Interviewer: The target is ribonuclease M5 from Bacillaceae: MKIKEVIVVEGRDDTAKIRLAVNAETIETNGSAVNKETLMKIRHAQEKRGVIIFTDPDYPGERIRHIVDQAVPGCKHAFLTQDQARAKNPTNKSLGIEHATVEAIQQALADVYELTEAKESEIMKEDLIRHGLIGGRESSLRRSKLGELLQIGHTNGKQLLKRLSLFQITKEEFEAAMLKLEQEEENAEKIYCNTITDEGNIKET

The starting nanobody, numbered sequentially, is: QVQLQESGGGLVQAGGSLRLSCAVSGIILSIKNMYWYRQAPGKQRELVAIISSGGDTHYADSAKGRFTISRDNTKNTVYLQMDNLKPEDTAVYYCNALTFLGSYWGQGTQVTVSS

Predicted starting complex, target first:
Amino acid sequence: MKIKEVIVVEGRDDTAKIRLAVNAETIETNGSAVNKETLMKIRHAQEKRGVIIFTDPDYPGERIRHIVDQAVPGCKHAFLTQDQARAKNPTNKSLGIEHATVEAIQQALADVYELTEAKESEIMKEDLIRHGLIGGRESSLRRSKLGELLQIGHTNGKQLLKRLSLFQITKEEFEAAMLKLEQEEENAEKIYCNTITDEGNIKET
Amino acid sequence: QVQLQESGGGLVQAGGSLRLSCAVSGIILSIKNMYWYRQAPGKQRELVAIISSGGDTHYADSAKGRFTISRDNTKNTVYLQMDNLKPEDTAVYYCNALTFLGSYWGQGTQVTVSS
Repeated sequence: MKIKEVIVVEGRDDTAKIRLAVNAETIETNGSAVNKETLMKIRHAQEKRGVIIFTDPDYPGERIRHIVDQAVPGCKHAFLTQDQARAKNPTNKSLGIEHATVEAIQQALADVYELTEAKESEIMKEDLIRHGLIGGRESSLRRSKLGELLQIGHTNGKQLLKRLSLFQITKEEFEAAMLKLEQEEENAEKIYCNTITDEGNIKET
Repeated sequence: QVQLQESGGGLVQAGGSLRLSCAVSGIILSIKNMYWYRQAPGKQRELVAIISSGGDTHYADSAKGRFTISRDNTKNTVYLQMDNLKPEDTAVYYCNALTFLGSYWGQGTQVTVSS
């Protein structure tokens, strides 16, 4: 099972265990403190490939998870239960990914993809039809403009739904982009219009 | 989308008790962990207590033995029972829900412990 995202873990033993379960790259935080250098590595990984945060189901692990989540927007999260992370020897009370079975790790990572695909599937073919993105006279032009607004490129009507899912466009982002596109079409129909100048990426989403 | 609303804060004398509530709505099944955080004036927000969807709990050292996190799934509500309160527990308390795609915050409830 190949994982495209970089997996953020606490230490070397976690990396070793994850690599037994899946084909993935990791970033190790090496303890409860997540320094600025490590956060910059994680941010770069998120921008290039995406990040899954996968820490131990205990207080230090959850603290690390939230530090990274707050510092690097858009990371995904994988989870083990305490039962799945418990050492097999009853005298060893430690919790950790290193104690989990290969199957538990594979399922935790598969759960991330199942939930993400469900989120990515919020946009339905009916939404594309309703917005004139397929089956209409100007559907190709509207798809091209939408592709520019969302930075996903141009595609035909059948592939558009897959492209929106691939780039993880939410229904909220899709509807906001369509509203902006409709306003730009309305402004283009007028000889004169008030110009709204936006310099930030926040308004483009 | 997940929405959170805290309640139950207020003024209490040292040694007293309060129970905070966090009402949860929206896509509740996506939630894996629930958290209580607090932020005292001029300090960074700190993690106080954790409850997983499976019921496992964890606490900061400052909260162990005095605070109890619990959940009532029939009411979709998470509680923080705070006993033997001290002036240093004075803070805004925040509820947080974590999903596979990130976290959601409540607006906070003020707890003030007088000596």

Every structure and outcome here comes from computation, and none is confirmed by experiment.

If you try S52Y in the binder's CDR2, what do you anticipate for binding?

Designer: A predicted improvement. Ser52 has no steady contact, whereas tyrosine lies against the target's Pro57, Glu62 and Gln82, hydrogen bonding to Glu62 and the backbone of Pro57 and Asp58. Its reach probably outweighs a lost bond from binder His58 to Gln82. This becomes the running best.

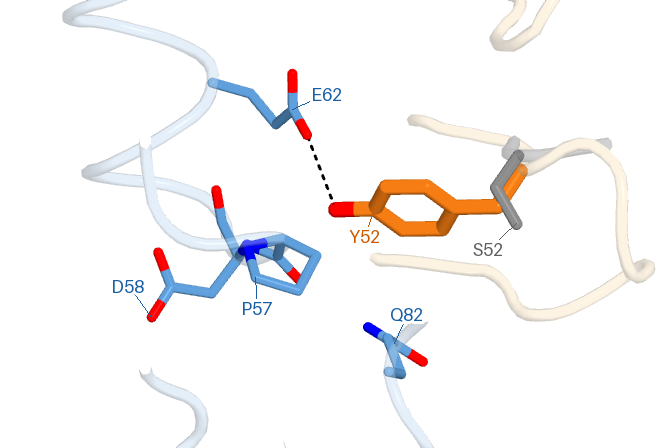
S52Y beside target Pro57, Asp58, Glu62 and Gln82, with the old side chain gray, the new one orange and target residues blue. Only one of the repeated predictions is pictured each time, with dashes for its possible hydrogen bonds; a bond that most other predictions lack is treated as absent in the text.

Interviewer: Is the mutant with Y52R, F100Y and L101V an improvement over the running best?

Designer: No, it's predicted to be a large step backward. Arg52 forms a salt bridge with target Glu62 but loses the backbone bonds to Pro57 and Asp58. In CDR3, Tyr100 loses target Thr116, which Val101 still touches. The pose shifts, and no single swap can be blamed.

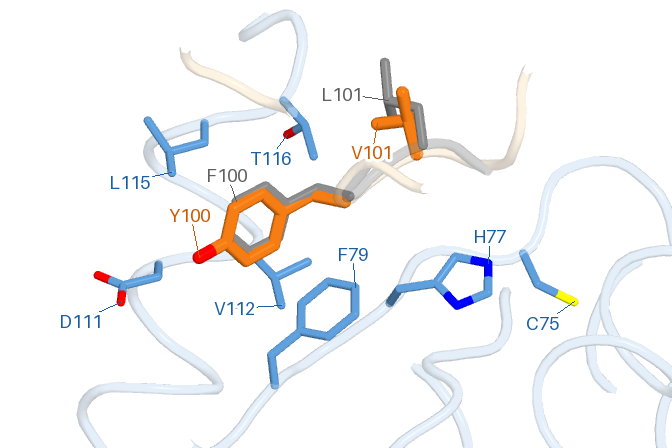
F100Y and L101V near target His77, Phe79, Asp111, Leu115 and Thr116.

Interviewer: Evaluate the effect of K32V, in CDR1, on affinity.

Designer: Predicted affinity falls sharply. Lys32 rests against target Phe79, while the valine mutant can't be placed reliably on the target, so there are no new contacts to explain the drop.

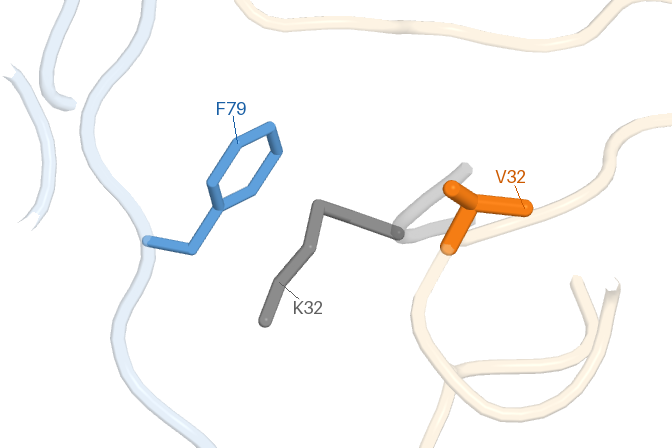
K32V by target Phe79, with the mutant laid onto the earlier pose.

Interviewer: What would you expect from D56S in CDR2?

Designer: A predicted decline. Asp56 sits against target Gln82, which the shorter serine hardly reaches. Binder Tyr52 and Ser103 also lose hydrogen bonds to Glu62 and Gln70, and Phe100 leaves Thr116, suggesting a wider loosening.

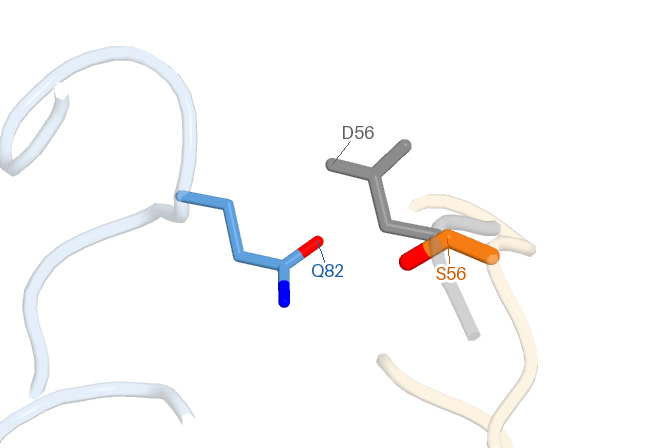
D56S beside target Gln82.

Interviewer: Do Y52L, D56N and Y59T together beat the running best?

Designer: No, they're computed to be far worse. Asn56 gains a hydrogen bond to target Gln82, and binder position 59 contributes little contact either way. Leu52 retains only Gln82 and has no hydroxyl to replace tyrosine's bonds. That's a plausible cause, though it isn't isolated.

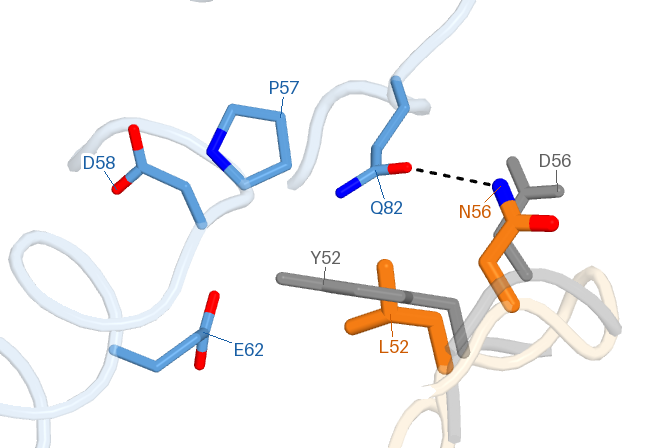
Y52L and D56N with target Pro57, Asp58, Glu62 and Gln82.

Interviewer: How does L98M, in CDR3, affect affinity?

Designer: Predicted affinity increases. Leu98 touches the target's Arg65, His77 and Phe79. Methionine keeps those and adds His66 and Asp69, perhaps because a flexible, unbranched chain fits better along that helix. Binder Ser103 also gains a backbone bond to Asp69. The swap joins the running best.

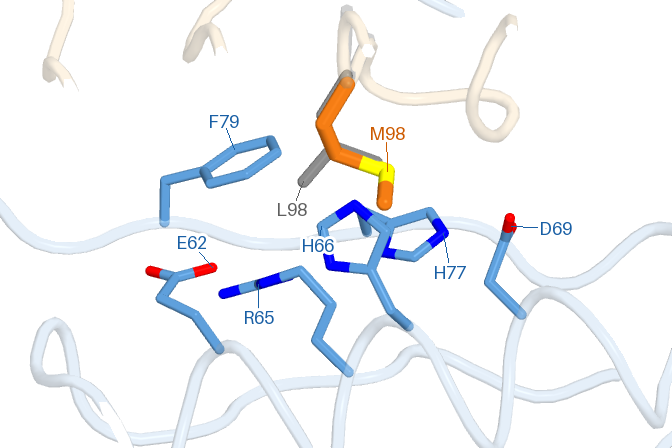
L98M among target Arg65, His66, Asp69, His77 and Phe79.

Interviewer: What happens to binding with K32D, D56Y and L101Q?

Designer: Essentially no predicted change. Tyr56 stays on target Gln82 and adds hydrogen bonds to Asp83 and Arg86, while Gln101 trades Thr116 for Lys119. But Asp32 gives up Phe79, and binder Phe100 loses Phe79 and Asp111. Gains and losses may cancel, and the running best stays.

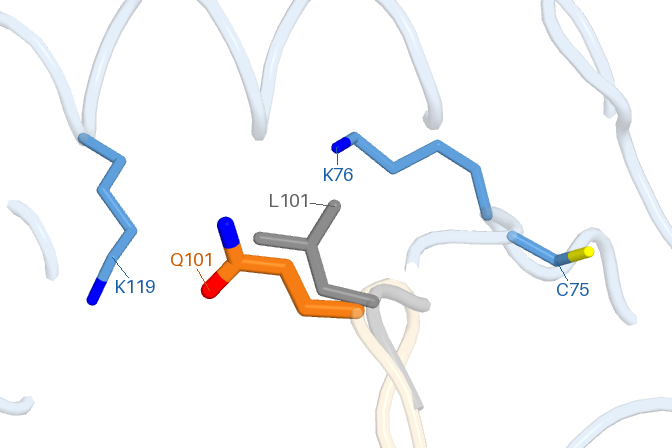
L101Q near target Cys75, Lys76 and Lys119, with the old binder laid onto the new pose.

Interviewer: Is the mutant with S30I, H58D and G102A a step up?

Designer: Yes, it's a predicted improvement. In CDR1, Ile30 gives target Phe167 a hydrophobic partner where serine made no lasting contact. In CDR2, binder His58 lay against target Asp58; the new aspartate instead hydrogen bonds to target Gln82 and the backbone of target Tyr59. Ala102 loses glycine's faint contacts. The credit can't be divided, and all three carry forward.

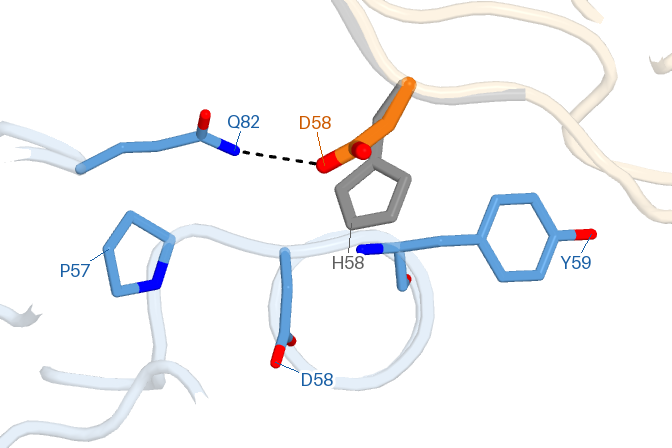
H58D with target Pro57, Asp58, Tyr59 and Gln82, with the old binder laid onto the new pose.

Interviewer: Evaluate Y35R, in CDR1, for affinity.

Designer: Predicted affinity drops steeply. Tyr35 hydrogen bonds to target Glu62 and leans on His66. Arginine makes a salt bridge with Glu62 but brings positive charge close to target Arg65. That repulsion may be why other contacts go, including binder Asn96's bond to His66.

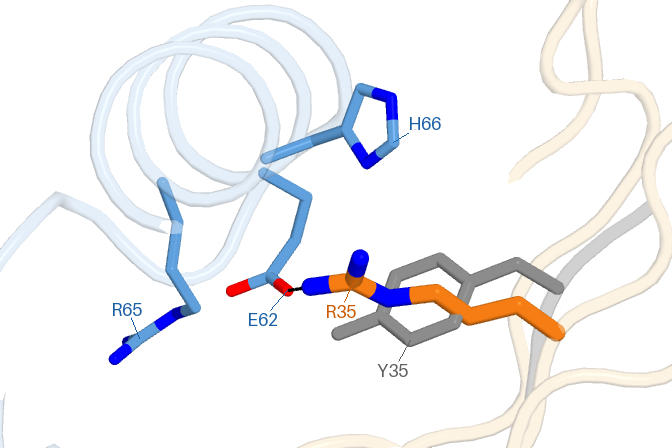
Y35R with target Glu62, Arg65 and His66.

Interviewer: And if you try D58Y in the binder?

Designer: I'd expect a large decline. The ring contacts target Asp58 and Tyr59, but aspartate's two hydrogen bonds vanish, and binder Leu47 loses target Arg63. This spot seems to reward a compact hydrogen-bond acceptor over aromatic bulk.

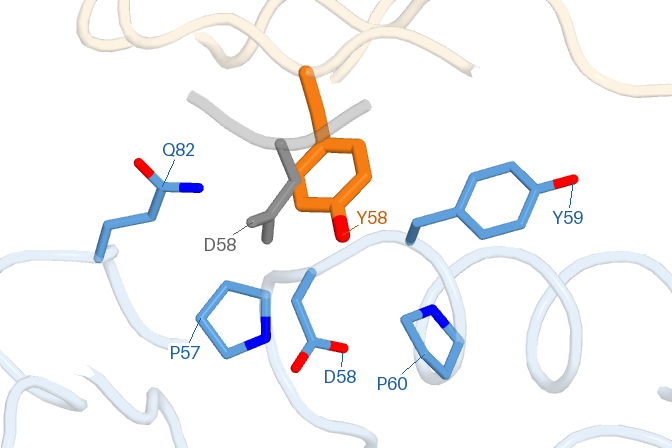
D58Y near target Pro57, Asp58, Tyr59, Pro60 and Gln82.

Interviewer: Does M98H improve on the running best?

Designer: No, it's modelled as a big step backward. The binder takes a different pose, with His98 at target Gln107 and Asp111, away from methionine's partners Arg65, His66, His77 and Phe79. A rigid, polar ring probably fits that pocket poorly.

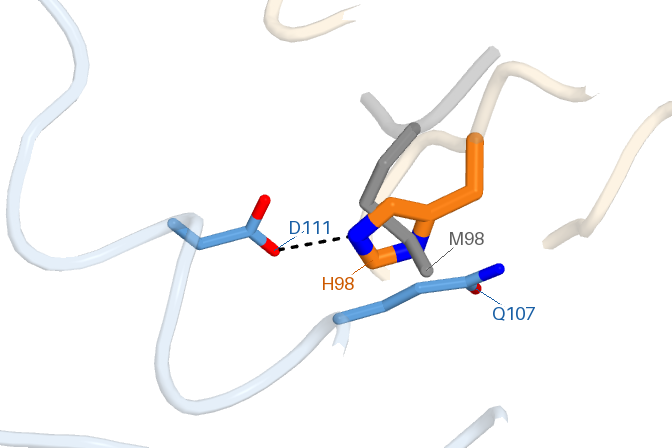
M98H with target Gln107 and Asp111, with the old binder laid onto the new pose.

Interviewer: What do K32P, F100R and L101R do to affinity?

Designer: Nothing discernible in the prediction. Pro32 leaves target Phe79. Arg100 keeps the backbone bond to His77 and adds a salt bridge with Asp111, while Arg101 exchanges Thr116 and Leu166 for bonds to the backbone of Val112 and Tyr113. Binder Ser103 loses its bond to Asp69. The running best stands.

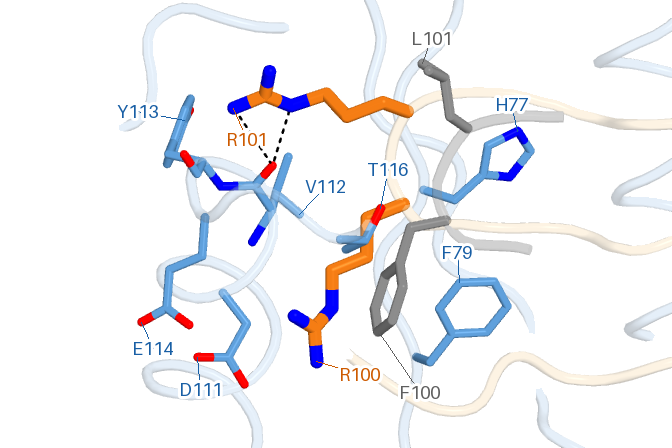
F100R and L101R near target His77, Phe79, Asp111, Val112 and Tyr113.

Interviewer: What outcome would you anticipate for Y35T?

Designer: Essentially unchanged predicted binding, so it isn't kept. Threonine still touches target His66 but loses Glu62, which binder Asn33 now bonds to, perhaps compensating. So the ring looks dispensable, and arginine's trouble more likely comes from what it introduces.

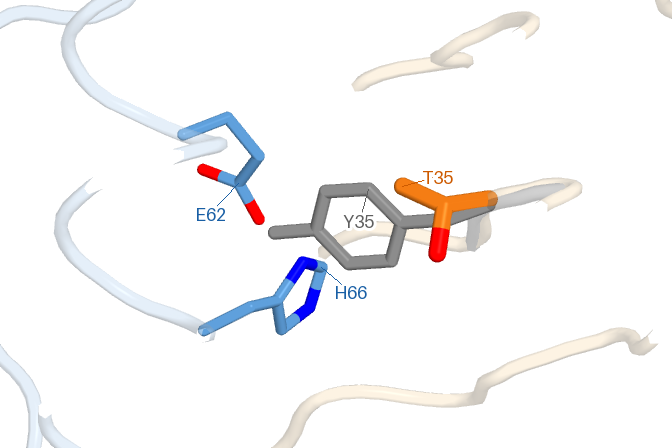
Y35T with target Glu62 and His66, with the old binder laid onto the new pose.

Interviewer: Is S103D, in CDR3, better than the running best?

Designer: No, it's predicted to be much worse. Ser103 hydrogen bonds to target Asp69 and Gln70, whereas the mutant finds no dependable pose. Repulsion between the new aspartate and Asp69 is a reasonable guess.

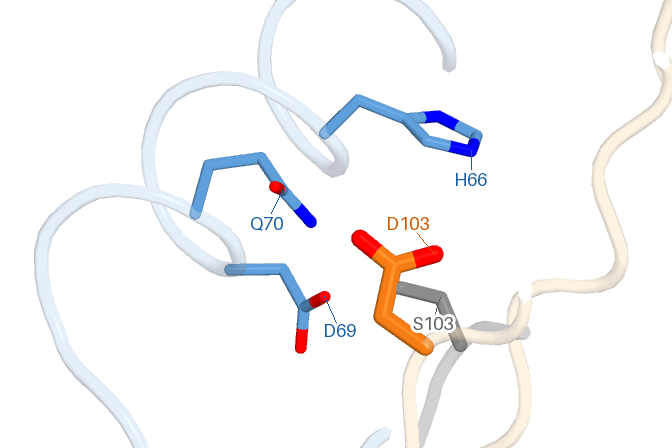
S103D near target His66, Asp69 and Gln70, with the mutant laid onto the earlier pose.

Interviewer: Evaluate the effect of F100S on affinity.

Designer: No discernible predicted effect. Serine sheds the ring's contacts with target Phe79, Asp111, Val112 and Leu115, yet keeps the backbone bond to His77, and binder Asn33 gains a bond to Glu62. The backbone may matter more here than the side chain. Phe100 stays.

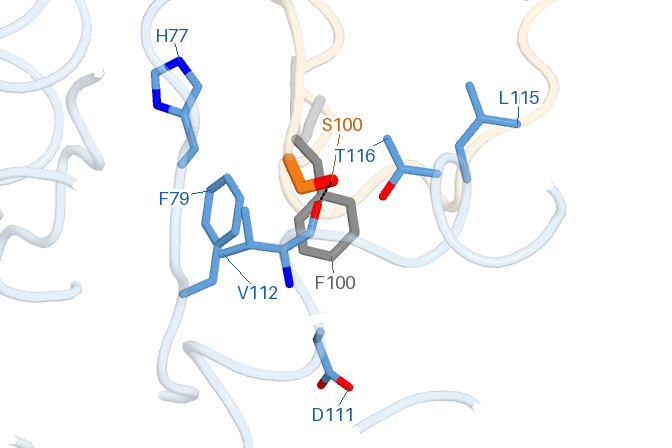
F100S with target His77, Phe79, Asp111, Val112, Leu115 and Thr116.

Interviewer: Which design comes out best overall?

Designer: The one carrying S30I, S52Y, H58D, L98M and G102A, predicted to bind far better than the start, with a confidently modelled interface: QVQLQESGGGLVQAGGSLRLSCAVSGIILIIKNMYWYRQAPGKQRELVAIIYSGGDTDYADSAKGRFTISRDNTKNTVYLQMDNLKPEDTAVYYCNAMTFLASYWGQGTQVTVSS

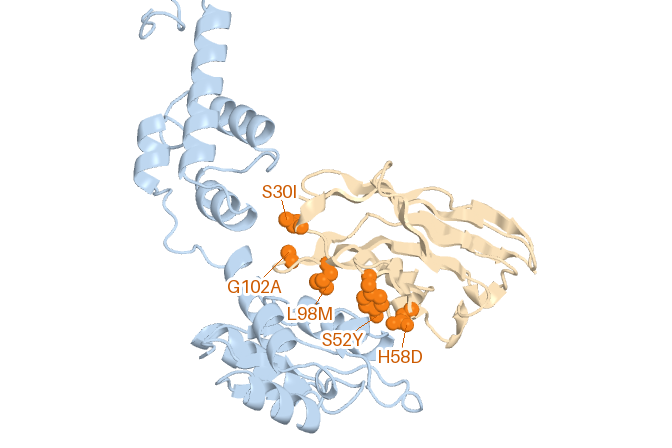
The final complex, target pale blue and binder pale orange, with side chains that differ from the start as orange spheres.

Interviewer: What does this target want from a binder?

Designer: The predictions favor covering the target's helical stretch from Tyr59 to Gln70 and the nearby loops. On the binder, that means tyrosine at 52 for packing and backbone bonds, aspartate at 58 as an acceptor, flexible methionine at 98, and serine at 103 facing target Asp69 and Gln70. Hydrophobic Ile27 and Ile30 meet target Phe167, while framework Tyr37, Leu47 and Trp105 line the helix, though none of these is varied alone.

Binder position 100 tolerates serine, with its backbone bond to target His77 intact, and 35 tolerates threonine. The predictions argue against like charges beside target Arg65 or Asp69, and against tyrosine at binder position 58, histidine at 98 and serine at 56. Valine at 32 also fares badly, although other mutants give up that position's Phe79 contact with no net predicted cost.